Designing a minibinder for an IS110 family transposase

The target is an IS110 family transposase from Gammaproteobacteria.

Target sequence: MPSVIGIDIAKHTFDLAALQPNCKYRTKAKLANDKAGFAVLRDWLNKHSEPGAWVVMEATGIHHEALAEWLLEQGYRVCVLNPAQIAHYARSQLQRVKTDKVDAKLIAEYGERHQDELRPWQPEPRAVKR

Starting binder: GEEEERRRRERRRRFYRRQAEAMFKRFRFYAEKYFPESSRQFRQFERELQRELREFRRAMRRGEDPEDLFNRFFARLLRLWREFRRQ

Here is the predicted structure of the unmutated complex.
């Protein structure tokens, strides 16, 4: 019964979506990809989710790492999907959804359908450059 | 080499230990929204959460796989949460 929150994250902002029991999505867009936006997300999660919810996002270079690490520190389960995996899913849904664009709703849907297969994300140890 | 592999295993164990502790605090925080900390319902739930965290820590010391332990710990916390929410 845990909720899944899908996050579409970019360099400066992110959007979120969560599937409600009535099969409609609760969404919020254009949260800043920084500490201020993270606090807004936490307040949203406190109000609209339950403990143990999955927060699912796509790897986007390094842009997802700060939020993912922060969410882990707050005690949420975080899954970071391989871009190829979510892109493949998007293509498989093209006839139903009429687009192969990856957004927060699609990511949330993927997480809901594949909850038993989600793996917790771990930040990689900092590597010595060179 | 063997030293680097040992460090990786230690980092992995530390990661899951920290995750379990953060998750314990998260579940406790959500419970505060439904019952005062002085209530019977909250105190019972908190005792059960603490019992699970102690069992997690003991199993970690015995050398069980940290990911498997965390998954078991989480499943038990969810069960406790569902019971708590039915009160």
């Amino acid at each position: 019964m845990p909720s899944v929150i899908g996050i579409d994250i970019a360099k400066h902002t992110f959007d979120l979506a969560a599937l409600q029991p009535n099969c409609k999505y609760r969404t919020k867009a254009k949260l800043a990809n920084d500490k201020a936006g993270f606090a807004v997300l936490r307040d949203w999660l406190n109000k609209h989710s339950e403990p143990g919810a999955w927060v699912v996002m796509e790897a986007t270079g390094i842009h997802h790492e700060a939020l993912a690490e922060w969410l882990l520190e707050q005690g949420y389960r975080v899954c970071v999907l391989n871009p190829a995996q979510i892109a493949h899913y998007a293509r498989s849904q093209l006839q139903r959804v009429k687009t192969d664009k990856v957004d927060a709703k699609l990511i949330a849907e993927y997480g809901e359908r594949h909850q038993d297969e989600l793996r917790p994300w771990q930040p990689e140890p900092r590597a010595v450059k060179r | 080499g063997e030293e680097e592999e040992r460090r990786r295993r230690e980092r992995r164990r530390r990661f899951y230990r920290r995750q379990a502790e953060a998750m314990f605090k998260r579940f406790r925080f959500y419970a505060e929204k439904y019952f005062p900390e002085s209530s019977r319902q909250f105190r019972q739930f908190e005792r059960e959460l603490q019992r699970e965290l102690r069992e997690f820590r003991r199993a970690m010391r015995r050398g069980e796989d940290p990911e498997d332990l965390f998954n078991r710990f989480f499943a038990r916390l969810l069960r406790l949460w569902r019971e708590f929410r039915r009160q």

The structures and binding effects here are all model predictions, so experiments might show something different.

Step 1. Q: Is predicted binding preserved, improved or reduced after the binder swaps R26->D and F27->M? A: Reduced. In helix 1, R26 hydrogen-bonds to the target's N46 and Q74, while F27 rests on its P51 and G52. The variant docks differently, with D26 forming a salt bridge to the target's R119 and M27 only grazing its N82 and A84. Together, the charge reversal and the lost ring seem to cost the binder its original footing. The starting design remains the baseline.

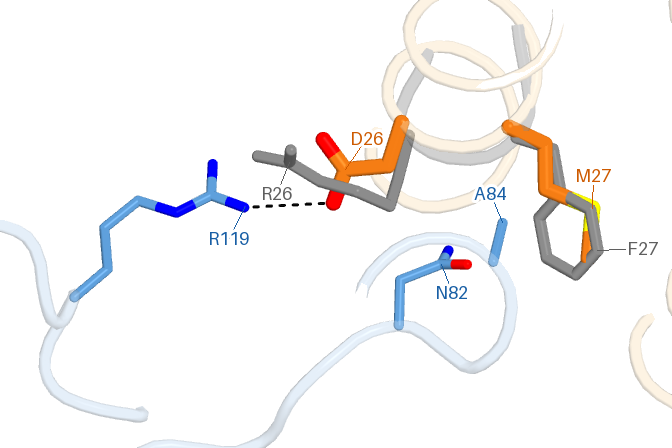
R26->D and F27->M near target N82, A84 and R119, with the old binder laid onto the new pose (old side chains gray, new ones orange, target residues blue). Here and below, any dashes link polar atoms that lie close in one sampled model; a bond that most other predictions lack is treated as absent in the text.

Step 2. Q: Do R26->Y and F74->L make the modelled association less stable? A: Yes, much less stable. The binder's F74, in helix 3, normally lies against the target's G52 and R77. Leucine lacks its flat face, and tyrosine lacks the charge and flexibility of R26. The variant has no reliable placement on the target, so contacts cannot tell us which loss matters more. The baseline stays.

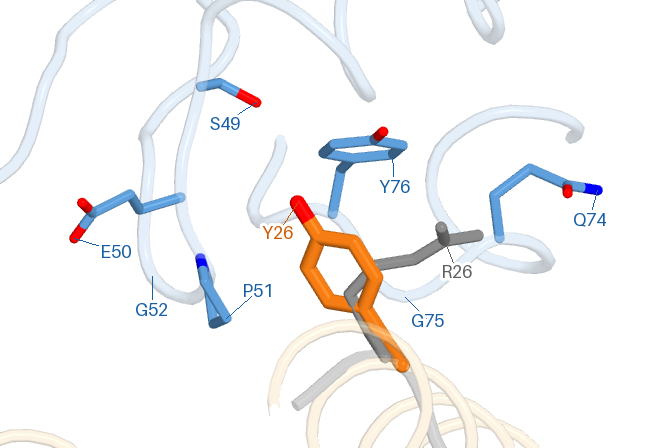
R26->Y, shown with target P51, G52, Q74 and Y76.

Step 3. Q: Do L78->D and R82->K damage predicted binding? A: They don't; it holds about steady. These helix 3 residues only brush the start of the target chain, L78 at P2 and R82 at M1 and P2. Neither replacement makes a lasting contact, so there was probably little to lose. The swaps are not kept.

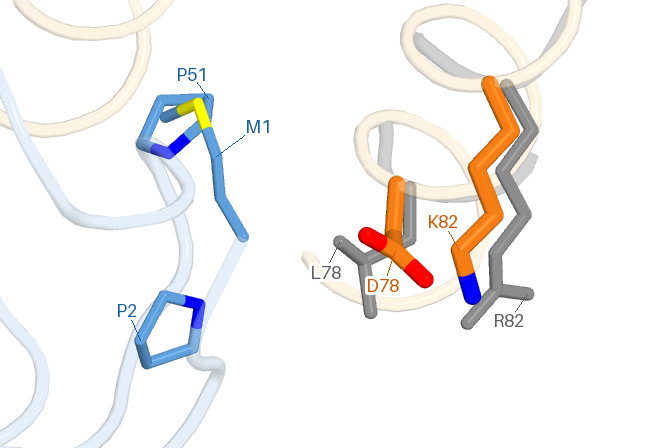
L78->D and R82->K near target M1, P2 and P51.

Step 4. Q: How does the variant with R11->F and F15->Y compare with the baseline in predicted affinity? A: It falls short. In helix 1, F11 leans on the target's P125 just as the arginine did. Y15 keeps the phenylalanine's contacts with target L72 and P123 but loses Q122. The added hydroxyl may suit this largely nonpolar patch poorly, though the lost charge at 11 could also be responsible. Both swaps are dropped.

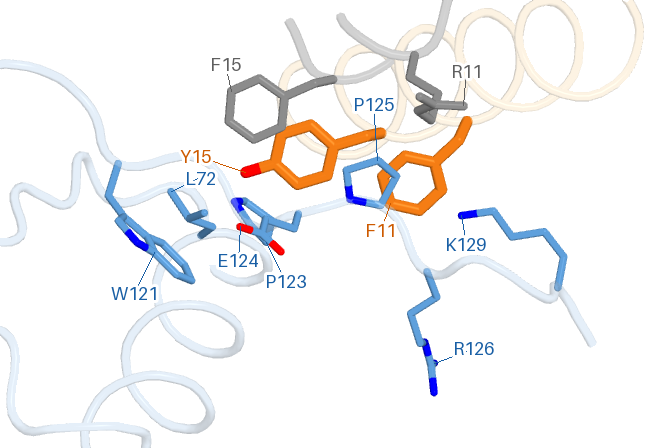
R11->F and F15->Y beside target L72, P123 and P125.

Step 5. Q: What do Q19->I and R26->Y do to predicted affinity? A: They lower it sharply. Q19, in helix 1, lies against the target's L72, and R26 supplies hydrogen bonds nearby. With both replaced, no dependable binding arrangement emerges. Tyrosine at 26 is the shared suspect with step 2, but it is never tried alone. The baseline is unchanged.

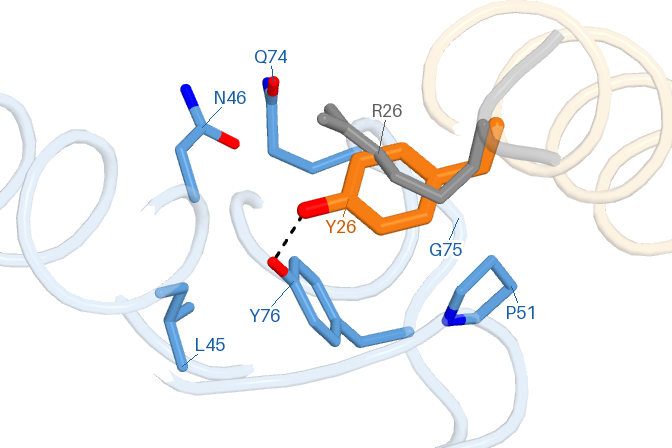
R26->Y with target N46, P51, Q74 and Y76.

Step 6. Q: Following Y30->R and N71->M, is predicted binding preserved, improved or reduced? A: Improved. Y30, in helix 1, hydrogen-bonds to the target's S49 and the backbone of its L45. R30 instead bonds to the backbone of N46 and S49, a natural job for arginine, and still rests on P51. In helix 3, N71 had no stable contact, whereas the flexible, nonpolar M71 reaches the target's W54 and P120.

Elsewhere, the binder's Y16 and E67 settle on target P120 and its F70 on R77, while its F29 and K33 let go of N46. Either swap could explain the gain, and both enter the new baseline.

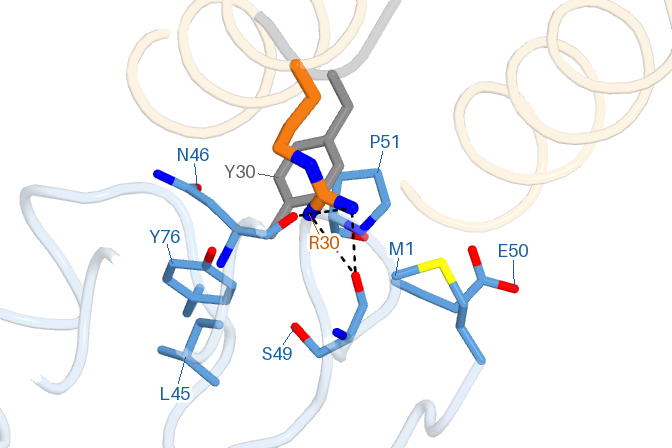
Y30->R beside target L45, N46, S49 and P51.

Step 7. Q: Does A22->I make the predicted association less stable? A: No, stability is about the same. The small helix 1 alanine skims the target from L72 to G75. Isoleucine makes firmer contact with E73, but the binder's R26 loses a hydrogen bond to target Q74, and the two effects may cancel. Alanine stays in the baseline.

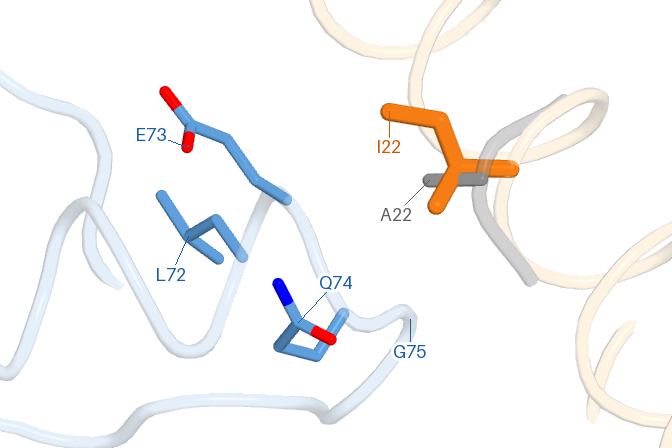
A22->I next to target L72, E73, Q74 and G75.

Step 8. Q: Is predicted binding damaged by M23->T and F70->Y? A: It isn't; binding is about level. In helix 1, M23 lies against the target's R77, while the shorter, polar T23 hydrogen-bonds to the backbone of its G75. In helix 3, Y70 covers R77 as phenylalanine did. This looks like an even trade, and neither swap is carried forward.

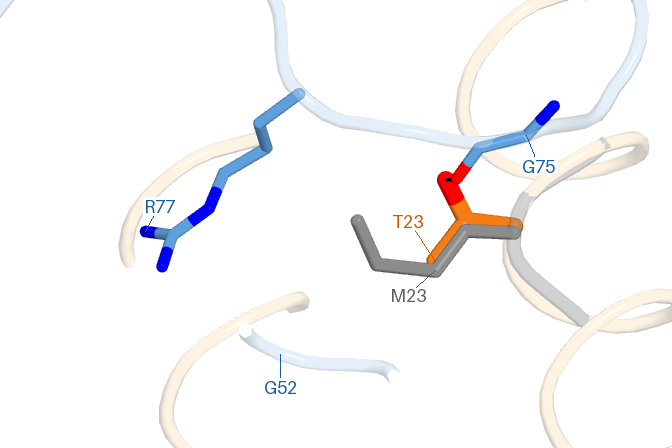
M23->T with target G52, G75 and R77.

Step 9. Q: How does the L78->F variant compare with the baseline in expected affinity? A: It outperforms it. In the current baseline, L78 touches the target's E50. Phenylalanine keeps that contact and extends to M1 and P2, and the binder's F74 now meets P2 too. The binder's R82 loses a salt bridge to E50, but the extra nonpolar coverage apparently outweighs it. This fits step 3, where leucine contributed little and a larger ring might have added something. F78 joins the baseline.

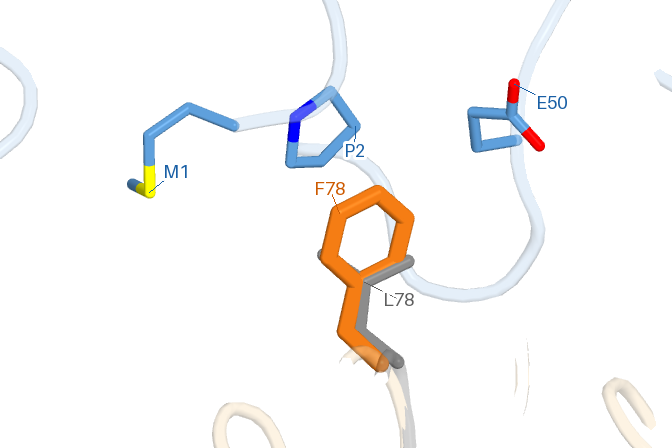
L78->F beside target M1, P2 and E50.

Step 10. Q: What happens to predicted affinity with A22->N and R26->N? A: It rises. Where alanine made only glancing contact, N22 hydrogen-bonds to the backbone of the target's L72 and rests on E73. N26 gives up arginine's bonds to the side chains of target N46 and Q74, but keeps the one to the Q74 backbone and adds another to the G52 backbone. The binder's R85 also gains a salt bridge with target E50.

Short amides can both donate and accept hydrogen bonds, which plausibly suits this exposed backbone, although the credit cannot be divided. This pair makes the new baseline.

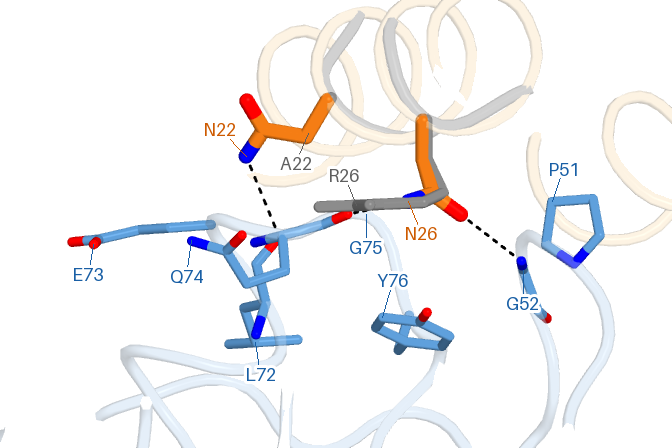
A22->N and R26->N among target P51, G52, L72, E73 and Q74.

Step 11. Q: Do F15->N and F74->D preserve, improve or reduce predicted binding? A: They reduce it greatly. N15 leaves the target's L72 and hardly reaches Q122 and P123, all of which the ring covered. D74 forms a salt bridge with target R77 but abandons P2 and G52. The binder's Q19 and N22 also lose their bonds to the L72 backbone. A new charge pair seems poor payment for two aromatic surfaces, and the baseline stands.

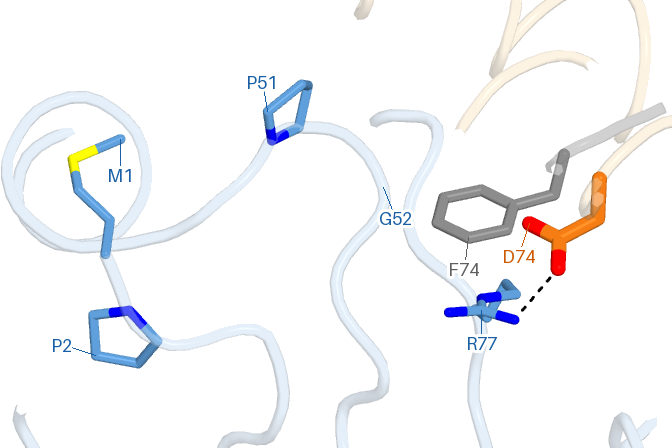
F74->D with target P2, G52 and R77.

Step 12. Q: Does M71->W weaken the modelled association? A: Yes, it becomes less stable. M71 now sits against the target's W54 and R77. Tryptophan keeps both and adds P120, but the binder's E67 loses its own contact with P120 and its salt bridge to target R119. The bulky ring may crowd out a useful neighbor, and new hydrogen bonds from the binder's R30 do not compensate. Methionine is retained.

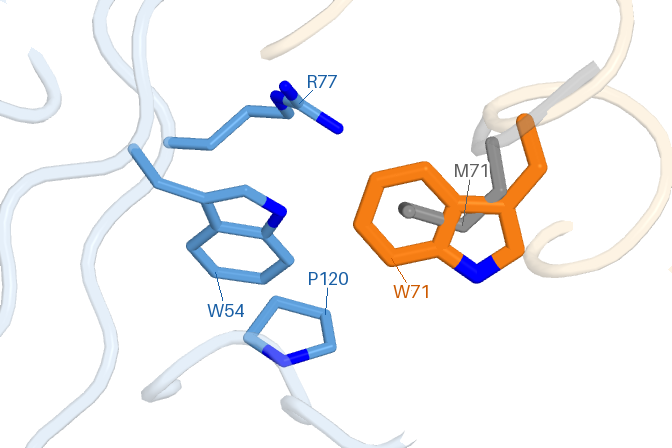
M71->W beside target W54, R77 and P120.

Step 13. Q: Does Y16->K harm predicted binding? A: It does; binding suffers badly. Y16, in helix 1, lies against the target's P120, and aromatic rings pair well with proline. Lysine scarcely reaches it, and the binder's Q19 comes away from target L72. With no other swap involved, the result suggests that this ring steadies the surrounding interface. Y16 stays.

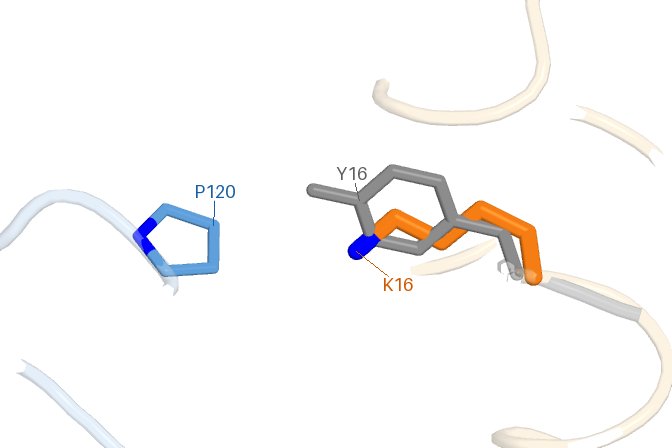
Y16->K next to target P120.

Step 14. Q: How does predicted affinity with Y16->T and F27->L compare with the baseline's? A: It falls far short. L27 still rests on the target's P51, as phenylalanine did, but T16 loses P120 and finds no lasting partner. The binder shifts, with its R11 leaving target P125 and its F15 leaving Q122. Given step 13, the missing ring at 16 is the likelier cause, though L27 may contribute. Neither swap is kept.

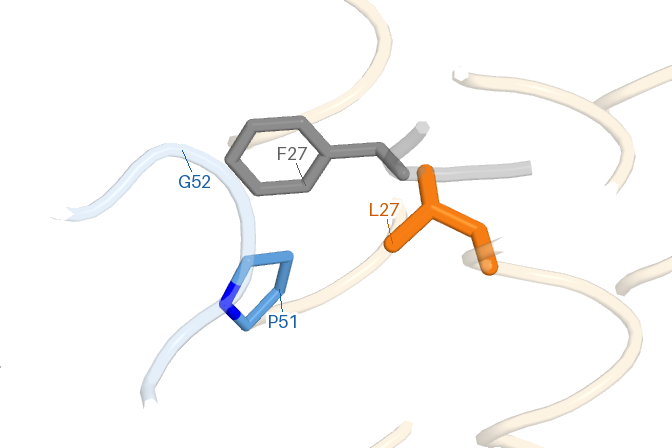
F27->L beside target P51 and G52.

Step 15. Q: What does Q19->H do to expected affinity? A: It lowers it. Glutamine both touches the target's L72 and hydrogen-bonds to its backbone. Histidine keeps the contact but bonds to the backbone of target Y76 instead. The binder's N22 also loses its bond to L72, and its W81 loses one to target E50. The stiffer ring probably fits this network less well, so Q19 remains.

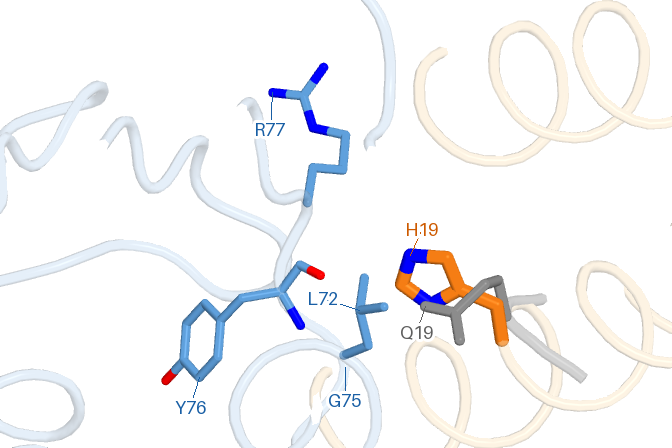
Q19->H with target L72, G75, Y76 and R77.

Step 16. Q: Is predicted binding preserved, improved or reduced by R30->Y and F74->K? A: Greatly reduced, and the binder has no trustworthy placement. Tyrosine replaces the arginine that bonds to the backbone of target N46 and S49, but the starting design tolerated Y30. Suspicion therefore leans toward K74, which removes a ring and could put positive charge beside the target's R77. The pairing leaves this unproven, and the baseline holds.

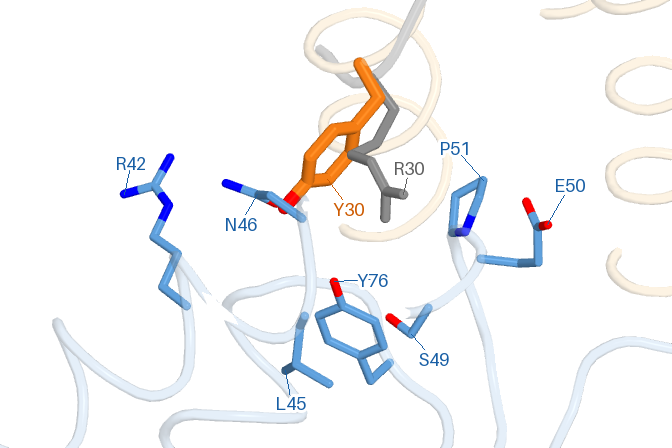
R30->Y near target N46, S49 and P51, with the variant laid onto the earlier design's pose.

Step 17. Q: Do N26->L and R30->F make the predicted association less stable? A: Yes, far less stable. Neither new side chain can replace the hydrogen bonds that N26 and R30 make to the target's backbone at N46, S49, G52 and Q74. That is a plausible cause, but the modelled complex is too uncertain to confirm it. Both swaps are discarded.

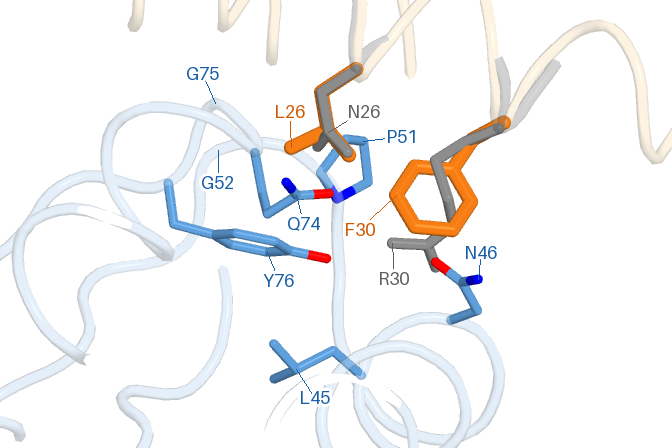
N26->L and R30->F near target N46, P51, G52 and Q74, with the variant laid onto the earlier design's pose.

The best design overall is the baseline from step 10, carrying A22->N, R26->N, Y30->R, N71->M and L78->F. Its interface is modelled with confidence, and it is predicted to bind far better than the starting design.

Final binder: GEEEERRRRERRRRFYRRQAENMFKNFRFRAEKYFPESSRQFRQFERELQRELREFRRAMRRGEDPEDLFMRFFARLFRLWREFRRQ

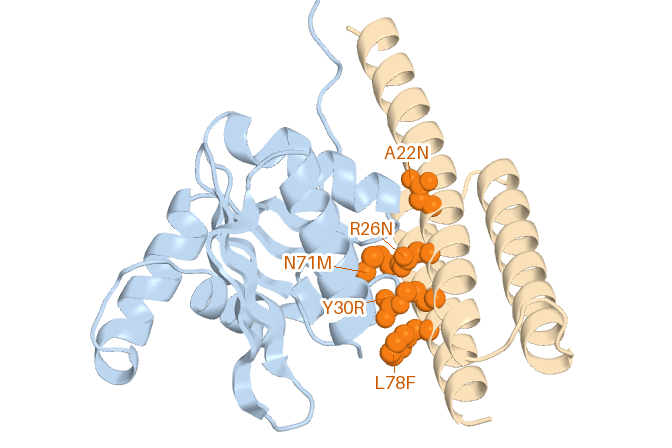
The whole final complex, with the target pale blue, the binder pale orange and the side chains that differ from the start as orange spheres.

So what does this target want? The predictions favor aromatic rings over its prolines and neighboring surfaces: binder F15 on target L72 and P123, Y16 on P120, F27 on P51, F74 on P2, G52 and R77, and F78 on M1 and P2. Single swaps support Y16 and F78 directly, while the evidence for the others comes from pairs. At binder position 71, flexible methionine is preferred to tryptophan against the target's W54.

Along helix 1, the predictions favor polar side chains that reach the target's backbone: binder Q19 and N22 to L72, N26 to G52 and Q74, and R30 to N46 and S49. Salt bridges from binder E67 to target R119 and from R85 to E50 accompany them, while binder positions 23 and 70 tolerate modest change.

The predictions argue against giving up the ring at 16 or changing Q19 to histidine. With less certainty, they also disfavor removing the rings at 15 and 74, or putting tyrosine, leucine or aspartate at 26. An added contact or salt bridge appears to help only when the rest of the interface keeps its hold.